# Mutating a nanobody against a Marinomonas AbiEi domain protein

Our target is the transcriptional regulator AbiEi antitoxin N-terminal domain-containing protein from Marinomonas.

Target sequence: MSEDLLKTFGCVPIQHSSLLAVLHDYKTPNDKIHRWLQQGCLLQVKRGLYVVSPQMSGELWSLPLVANVLYGPSYVSLDYALFYHGLIPEGVVEISSVTTRRSKFYKSDVGRFSYTHLPLPYYSLGIIQVKPAENVSYLMASREKALCDSLLLARNLRVYSVKGLESYLQQDLRLDFYELAQFDIALVKKLAESGTKAALLGLLVTLLESLSC

Starting nanobody, numbered sequentially along the chain: QVQLQESGGGLVQAGESLRLSCAASGGTVSGGTLGWFRQAPGKEREFVASISAGGNTRYAMDFVKGRFTISRDNSKNTLYLQMNSLKPEDTAVYYCAATSYAYDLESPSNYWYWGQGTQVTVSS

Computed backbone of the complex, before any changes:
Amino acid sequence: MSEDLLKTFGCVPIQHSSLLAVLHDYKTPNDKIHRWLQQGCLLQVKRGLYVVSPQMSGELWSLPLVANVLYGPSYVSLDYALFYHGLIPEGVVEISSVTTRRSKFYKSDVGRFSYTHLPLPYYSLGIIQVKPAENVSYLMASREKALCDSLLLARNLRVYSVKGLESYLQQDLRLDFYELAQFDIALVKKLAESGTKAALLGLLVTLLESLSC
Amino acid sequence: QVQLQESGGGLVQAGESLRLSCAASGGTVSGGTLGWFRQAPGKEREFVASISAGGNTRYAMDFVKGRFTISRDNSKNTLYLQMNSLKPEDTAVYYCAATSYAYDLESPSNYWYWGQGTQVTVSS
């Protein structure tokens, strides 16, 4: 009975107000929510934001969708997006995002979510929509944007030549160079023109042009 | 509820090939990681291969690399395992599994949903 109410939310994140709306016939809806949390049927991502446990829903969470909803405006990028696109071999624990807002981090039983600031107009380029199901849609960096974001945000990166960049991509990021040959160079040029560290991204353009022959 | 169903197992002779399939229904798995595991009699379930939502593949090193290929067809909501040059040591029940996690993909405990398994028997 009450468990069937939670199943209606499926795999998507739930705002507190949505729970209250479903519980409109309860005299003390917050007590019901508290019991669901205690029973592990419902998990809290942050104050006012929840997901139904997999044991209750029988579905897979969309962790990138949770990331989009948890702190916005944002898109999933960096190591998570690099792994998603097959550019790096290592799996990642943290769901990493870029935002125009102040950088922030959330740790919860649902996952670890990071948000790193990058400015407009650079921010708005190279974002794609991923739609794995009719009711699930989220924003992620394209493979080109995920790499550019990672280069812009790399701490203590000292790369001044194409050869130095190639070494960093191979040794530090362990990047799949077969995938680099398929990059949209025009997009990377736009990113270089719009953002900080234009010289660094210009080296990436030169490297990509050398691979497309 | 997500349900996983394996097929394609059977009895084969050493050196032959089999292709396992895993059909997913009752929920969305296209955004998750899918994996193959196997369990021989009297042994613990062990990792064979995984494929992420974006197509990133990982294989158990010394046993299966070069002989087995994992793939997925999101349009058919199906996972595959091509097994070539089979050996008697590959005899096991093969399971497919699904998770939303993108880490520790070799650990059975990180997978949320499991199929019933399909028997693969390789005779010498």
């Amino acid at each position: 009975m009450s468990e069937d109410l939670l199943k209606t939310f499926g795999c998507v994140p739930i705002q507190h107000s949505s729970l209250l709306a479903v519980l409109h016939d309860y005299k003390t809806p917050n007590d019901k929510i508290h019991r669901w949390l205690q029973q592990g049927c419902l998990l809290q991502v942050k104050r006012g934001l929840y997901v139904v446990s997999p044991q209750m829903s029988g579905e897979l969470w969309s962790l990138p969708l949770v990331a989009n909803v948890l702190y916005g405006p944002s898109y999933v990028s960096l190591d998570y997006a690099l792994f998603y696109h097959g550019l790096i071999p290592e799996g990642v624990v943290e769901i990493s995002s870029v935002t125009t807002r102040r950088s922030k981090f959330y740790k919860s039983d649902v996952g670890r979510f990071s948000y790193t600031h990058l400015p407009l107009p650079y921010y708005s380029l190279g974002i794609i929509q991923v739609k794995p199901a009719e009711n699930v849609s989220y924003l992620m960096a394209s493979r080109e944007k995920a790499l550019c974001d990672s280069l812009l945000l790399a701490r203590n990166l000292r790369v001044y030549s194409v050869k130095g960049l190639e070494s960093y991509l191979q040794q530090d990021l362990r990047l799949d160079f077969y995938e680099l040959a398929q990059f949209d160079i025009a997009l990377v040029k736009k990113l270089a023109e719009s953002g900080t560290k234009a010289a660094l991204l210009g080296l990436l353009v030169t490297l990509l042009e050398s691979l497309s022959c | 509820q997500v349900q996983l169903q394996e097929s394609g197992g059977g009895l084969v002779q050493a050196g032959e090939s089999l292709r396992l399939s895993c059909a997913a229904s009752g929920g969305t798995v296209s955004g998750g990681t899918l994996g193959w595991f196997r369990q021989a009699p009297g042994k613990e379930r062990e990792f064979v291969a995984s494929i992420s939502a974006g197509g990133n593949t990982r294989y158990a090193m010394d046993f299966v690399k070069g002989r087995f290929t994992i793939s997925r067809d999101n349009s058919k909501n199906t996972l595959y395992l091509q097994m070539n040059s089979l050996k008697p040591e590959d005899t096991a029940v093969y399971y497919c599994a699904a998770t939303s996690y993108a880490y520790d993909l070799e650990s059975p405990s990180n997978y949320w949903y499991w199929g019933q398994g399909t028997q693969v028997t390789v005779s010498s």

Every structure and binding effect here is a computational prediction, not a measurement.

## Glycine in place of Ser100

In terms of predicted binding, glycine in place of Ser100 is a large step backward from the baseline, our best design so far. This CDR3 serine rests against target Trp61 and hydrogen-bonds to its backbone. Without it, no reliable bound arrangement emerges, suggesting that its hydroxyl is an anchor. We keep the starting design.

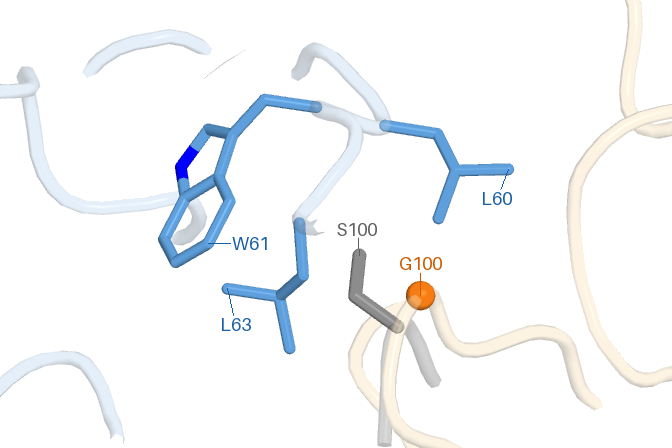
Glycine in place of binder Ser100, with the old residue gray, the new one orange, and target Leu60, Trp61 and Leu63 blue. The close-ups each come from a single predicted structure, whose polar contacts are dashed; only those that persist from model to model count as bonds in the text.

## Arginine in place of Tyr101

The binder with arginine in place of Tyr101 is predicted to grip far less tightly. This CDR3 tyrosine only grazes target Trp61 and Leu63, yet a flexible, charged replacement leaves the complex uncertain. The ring, which we keep, may support the loop's shape.

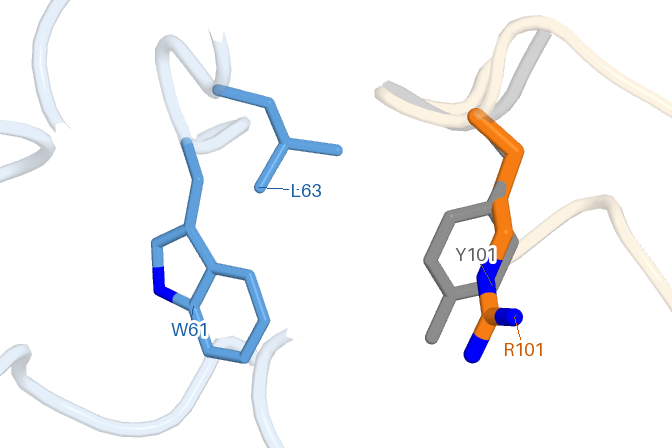
Arginine in place of binder Tyr101, with target Trp61 and Leu63.

## Isoleucine in place of Leu105

With isoleucine in place of Leu105, modelled binding is essentially unaltered. This CDR3 position loses its faint contact with target Phe83, and binder Ala102 loses its backbone hydrogen bond to target Val92. The contacts don't explain why that costs so little. Leucine stays.

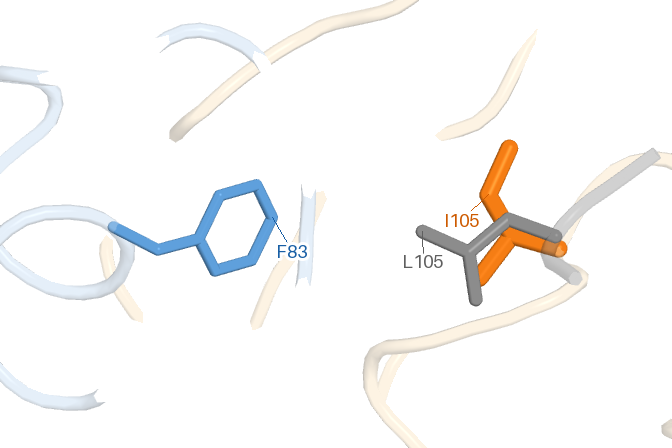
Isoleucine in place of binder Leu105, with target Phe83.

## Proline in place of Gly32

For predicted binding, proline in place of Gly32 is a major setback. The CDR1 glycine just brushes target Leu60, and the mutant cannot be placed with confidence. Proline adds bulk and restricts the backbone, either of which could disturb the loop, so glycine stays.

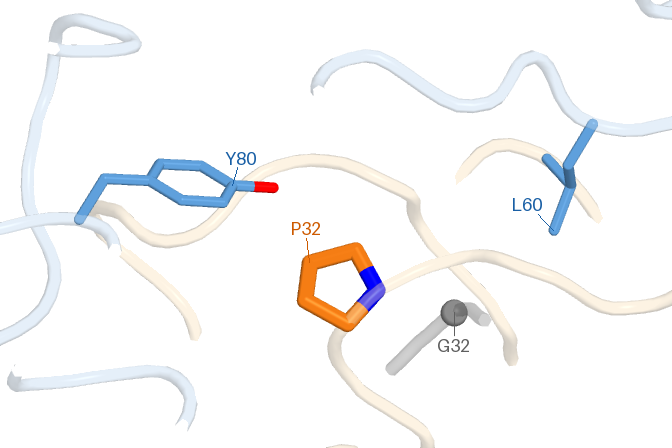
Proline in place of binder Gly32, with target Leu60 and Tyr80.

## Leucine in place of Ala102

The form with leucine in place of Ala102 is expected to hold the target much more loosely. Like alanine, this CDR3 leucine touches target Phe83 and bonds backbone to backbone with target Val92. It also adds packing against target Tyr80 and Val92, so the contacts alone don't explain the loss. We keep alanine.

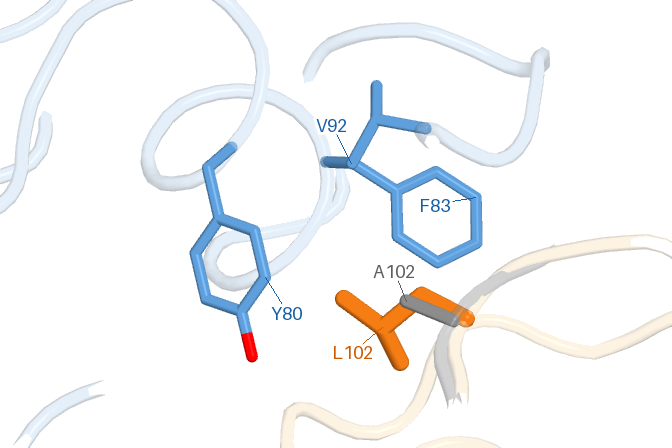
Leucine in place of binder Ala102, with target Tyr80, Phe83 and Val92.

## Leucine in place of Ala98

With leucine in place of Ala98, computed binding is sharply reduced. Alanine, at the start of CDR3, lightly touches target Leu60, while the mutant has no dependable bound position. The larger side chain may crowd the loop's base, and we leave it behind.

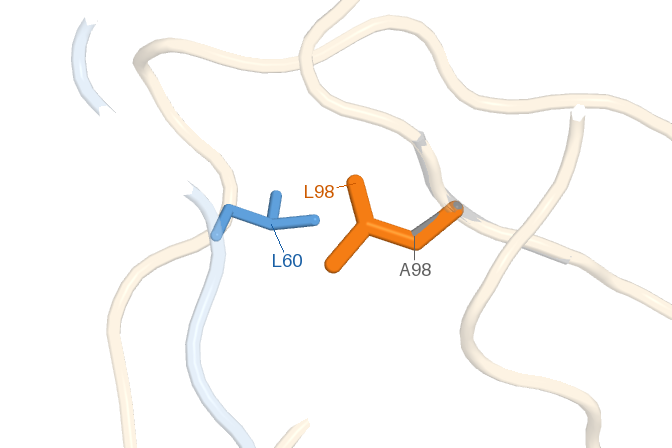
Leucine in place of binder Ala98, overlaid on the earlier design's pose, with target Leu60.

## Asparagine in place of Gly55

In terms of predicted binding, asparagine in place of Gly55 improves on the baseline. The CDR2 glycine skims target Tyr84, whereas asparagine makes no lasting target contact. Its neighbour, binder Asn56, gains a hydrogen bond to the backbone of target Phe83, so the benefit may be indirect. We carry this mutation forward.

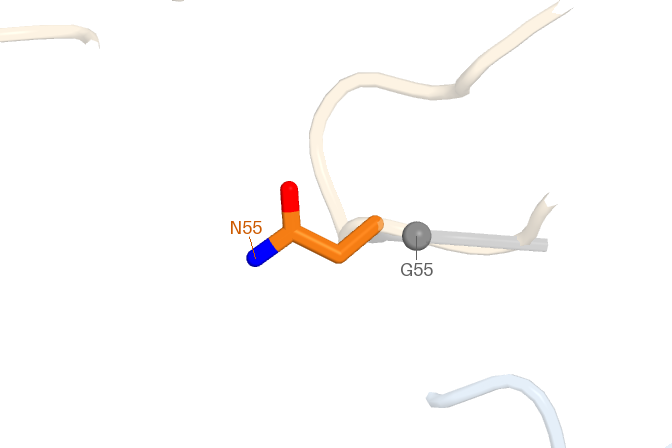
Asparagine in place of binder Gly55, with no target residue near enough to draw.

## Tryptophan in place of Gly32

The binder with tryptophan in place of Gly32 has a far weaker predicted grip than our new baseline. Glycine's glancing contact with target Leu60 gives way to an uncertain complex. As with proline, the loop may lack room or need glycine's flexibility. The baseline stands.

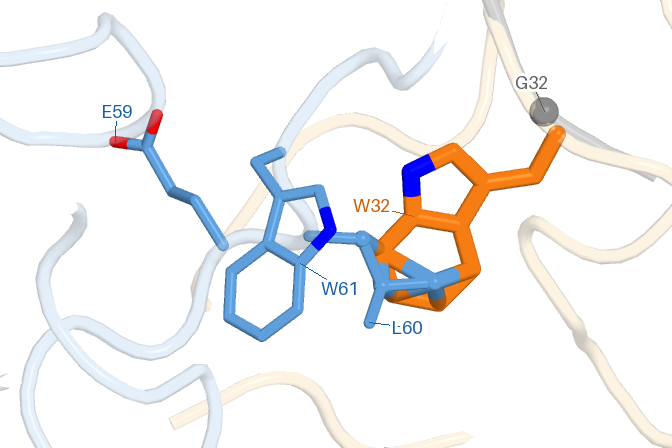
Tryptophan in place of binder Gly32, with target Glu59, Leu60 and Trp61.

## Glutamate in place of Thr99

With glutamate in place of Thr99, predicted binding falls steeply. This CDR3 threonine hardly reaches target Leu60, and the mutant finds no convincing fit. A longer, charged side chain may be hard to accommodate near that greasy leucine. We keep threonine.

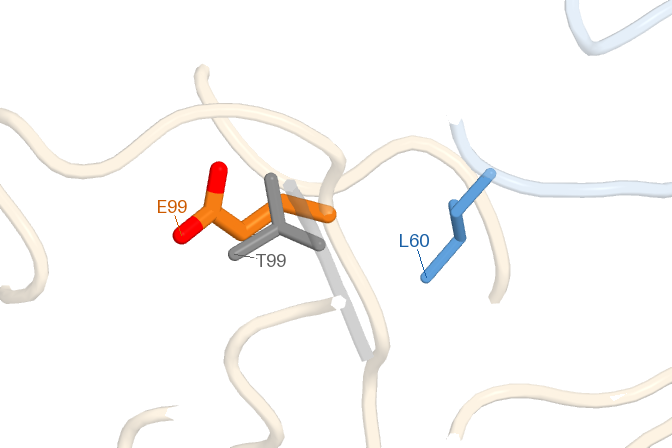
Glutamate in place of binder Thr99, with target Leu60.

## Glycine in place of Tyr101

For computed binding, glycine in place of Tyr101 is a long step backward. The light touch on target Leu63 disappears. Binder Ser52 and Ala102 also stop packing against target Phe83, and binder Asn56 loses its hydrogen bond to target Ile88. Together with the arginine trial, this suggests that the ring organizes its surroundings. Tyrosine stays.

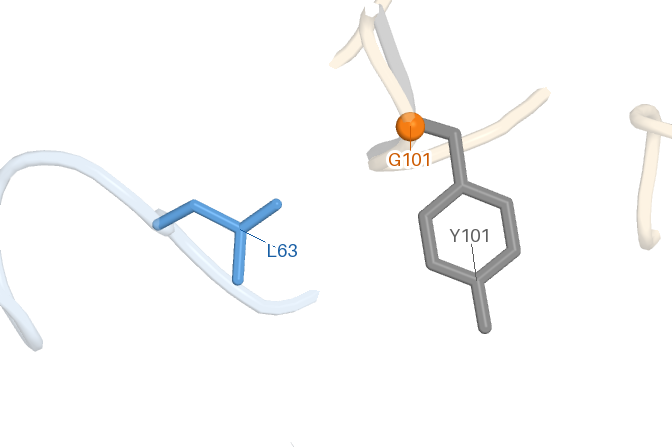
Glycine in place of binder Tyr101, with target Leu63.

## Histidine in place of Asn56

The form with histidine in place of Asn56 is predicted to grip about as tightly as the baseline. Histidine preserves this CDR2 position's packing against target Phe83 and Gly86, but not its hydrogen bonds to the target backbone at Phe83 and Ile88. Binder Ala102's bond to target Val92 also goes. Packing may be enough here, but we keep asparagine.

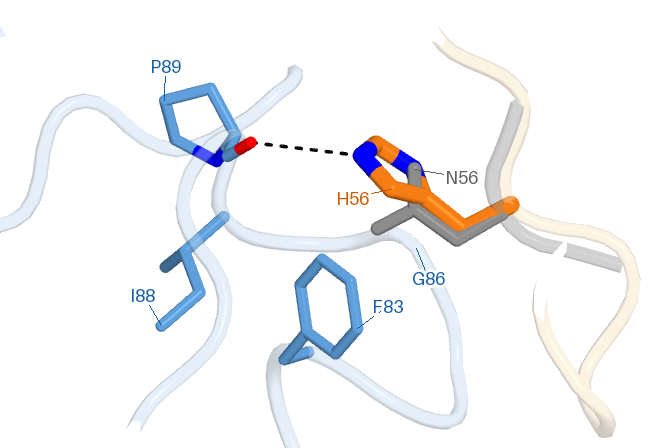
Histidine in place of binder Asn56, with target Phe83, Gly86, Ile88 and Pro89.

## Methionine in place of Ser100

With methionine in place of Ser100, modelled binding is greatly reduced. Methionine lies against target Pro54, Leu60 and Trp61, but cannot donate serine's hydrogen bond. Binder Trp112 trades target Leu60 for Gln55, and CDR2 loses contacts with target Phe83 and Ile88. Extra greasy surface apparently cannot replace the small polar anchor, so serine stays.

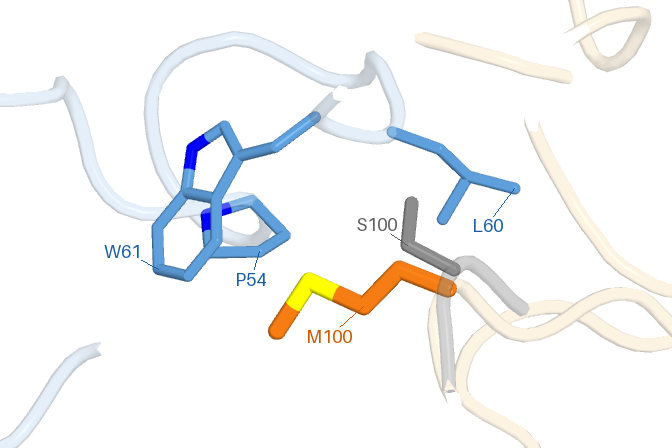
Methionine in place of binder Ser100, with target Pro54, Leu60 and Trp61.

## Asparagine in place of Gly31

In terms of predicted binding, asparagine in place of Gly31 is a gain over the baseline. The CDR1 glycine only grazes target Pro132. Asparagine hydrogen-bonds to the backbone of target Leu60 and rests against target Ser62. Its short amide probably supplies a polar partner that glycine cannot. This mutation joins the baseline.

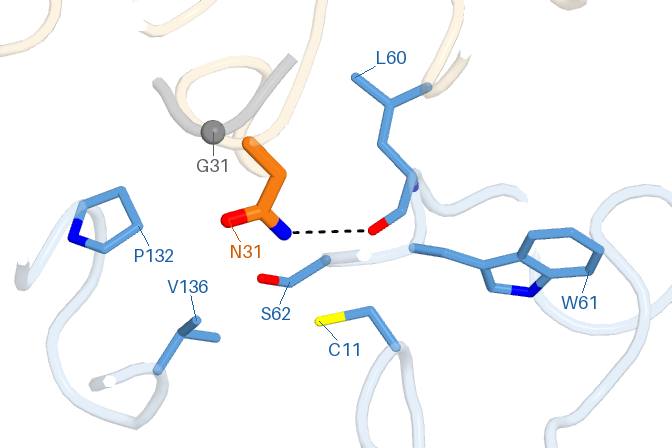
Asparagine in place of binder Gly31, with target residues including Leu60, Ser62 and Pro132.

## Phenylalanine in place of Thr28

The binder with phenylalanine in place of Thr28 is expected to hold on about as tightly. This CDR1 threonine brushes target Leu60 and Ala133, and phenylalanine only brushes Leu60. The ring seems to find little to bury itself against, and we keep threonine.

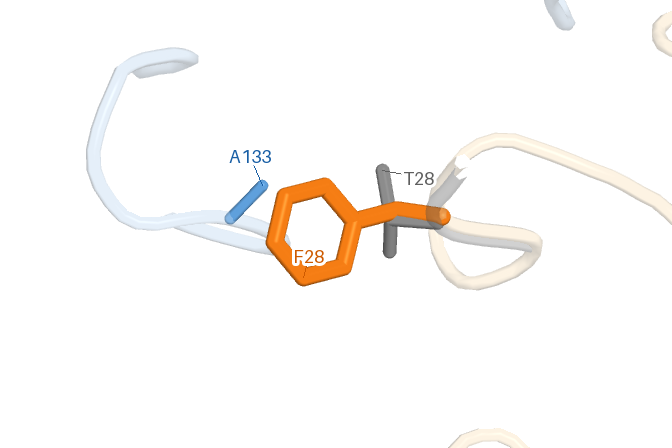
Phenylalanine in place of binder Thr28, with target Ala133.

## Leucine in place of Ala98, alongside Asn31 and Asn55

With leucine in place of Ala98 on the current baseline, predicted binding again drops sharply. Alanine now packs against target Leu60, as does leucine. But binder Val29 loses that same partner, binder Ser100 shifts its packing from target Trp61 to Leu60, and binder Asn56 loses its bond to target Ile88. Crowding would fit both trials. Alanine stays.

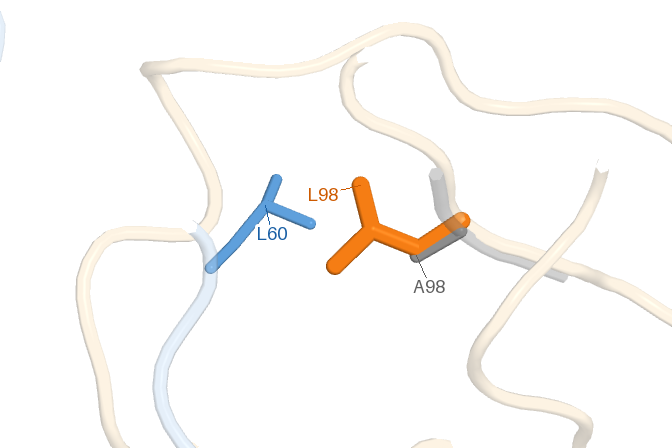
Leucine in place of binder Ala98, with target Leu60.

## Glycine in place of Ser52

For computed binding, glycine in place of Ser52 is a step forward. This CDR2 position gives up its packing against target Phe83, and binder Leu105 settles against that ring. Binder Asn56 gains packing with target Tyr84, while losing target Gly86 and the bond to Ile88. Removing the side chain may let its neighbours fit the aromatic patch better. We carry it forward.

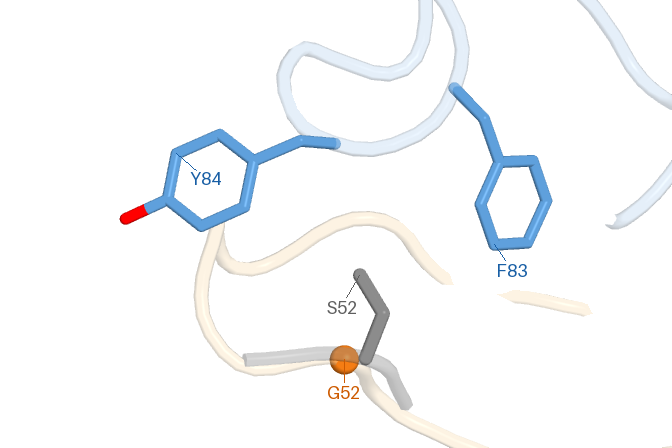
Glycine in place of binder Ser52, with target Phe83 and Tyr84.

## Leucine in place of Ser100

The form with leucine in place of Ser100 is predicted to grip less tightly. Leucine touches target Trp61 and Leu63 but loses the hydrogen bond, while binder Val29 and Ala98 stop packing against target Leu60. Glycine, methionine and leucine all lack the hydroxyl, a plausible common cause. We keep serine.

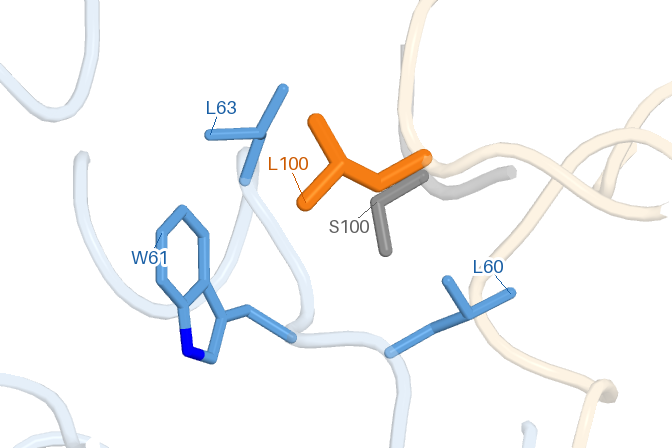
Leucine in place of binder Ser100, with target Leu60, Trp61 and Leu63.

## Phenylalanine in place of Gly32

With phenylalanine in place of Gly32, modelled binding is severely reduced. Glycine skims target Leu60, while the mutant yields no trustworthy complex. Like proline and tryptophan, it points to a need for smallness or backbone freedom. Glycine stays.

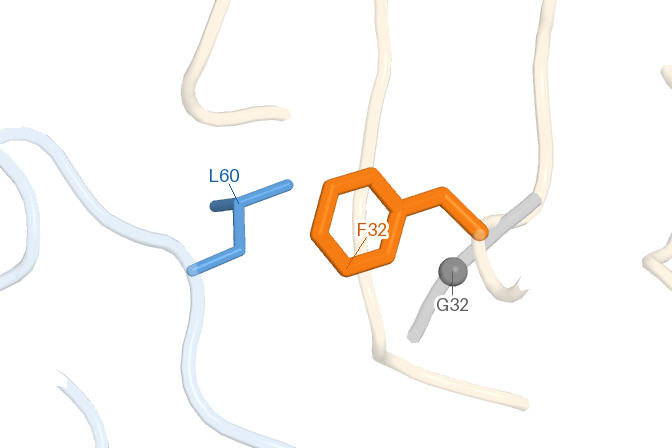
Phenylalanine in place of binder Gly32, with target Leu60.

## The resulting design and what this target wants

The best design carries asparagine in place of Gly31, glycine in place of Ser52 and asparagine in place of Gly55. It is predicted to bind far better than the start, with a confidently modelled interface.

Final sequence: QVQLQESGGGLVQAGESLRLSCAASGGTVSNGTLGWFRQAPGKEREFVASIGAGNNTRYAMDFVKGRFTISRDNSKNTLYLQMNSLKPEDTAVYYCAATSYAYDLESPSNYWYWGQGTQVTVSS

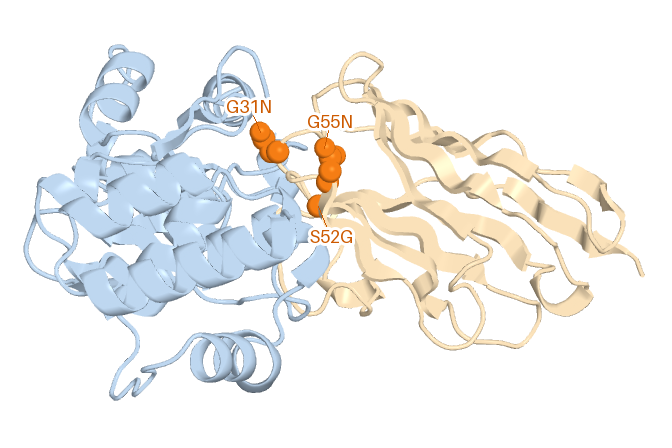
The final complex, with the target pale blue, the binder pale orange and the changed side chains as orange spheres.

The predictions favor a binder that hydrogen-bonds to the target's backbone while covering nearby hydrophobic side chains. Around target Leu60 and Trp61, that means small polar residues at binder Asn31 and Ser100, compact packing from Val29 and Ala98, and the aromatic rings of Trp112 and Tyr113, though these rings and Val29 go untested.

Around target Phe83, Tyr84 and Val92, they favor a small binder Ala102 bonding through its backbone, packing from Tyr103 and Leu105, and asparagine or histidine at position 56. Binder Gly52 and Asn55 seem to help indirectly.

They argue against added bulk at binder positions 32, 98, 100 and 102, glutamate at 99, and giving up the Ser100 hydroxyl or the Tyr101 ring. Even a residue that hardly touches this target may be holding the interface in shape.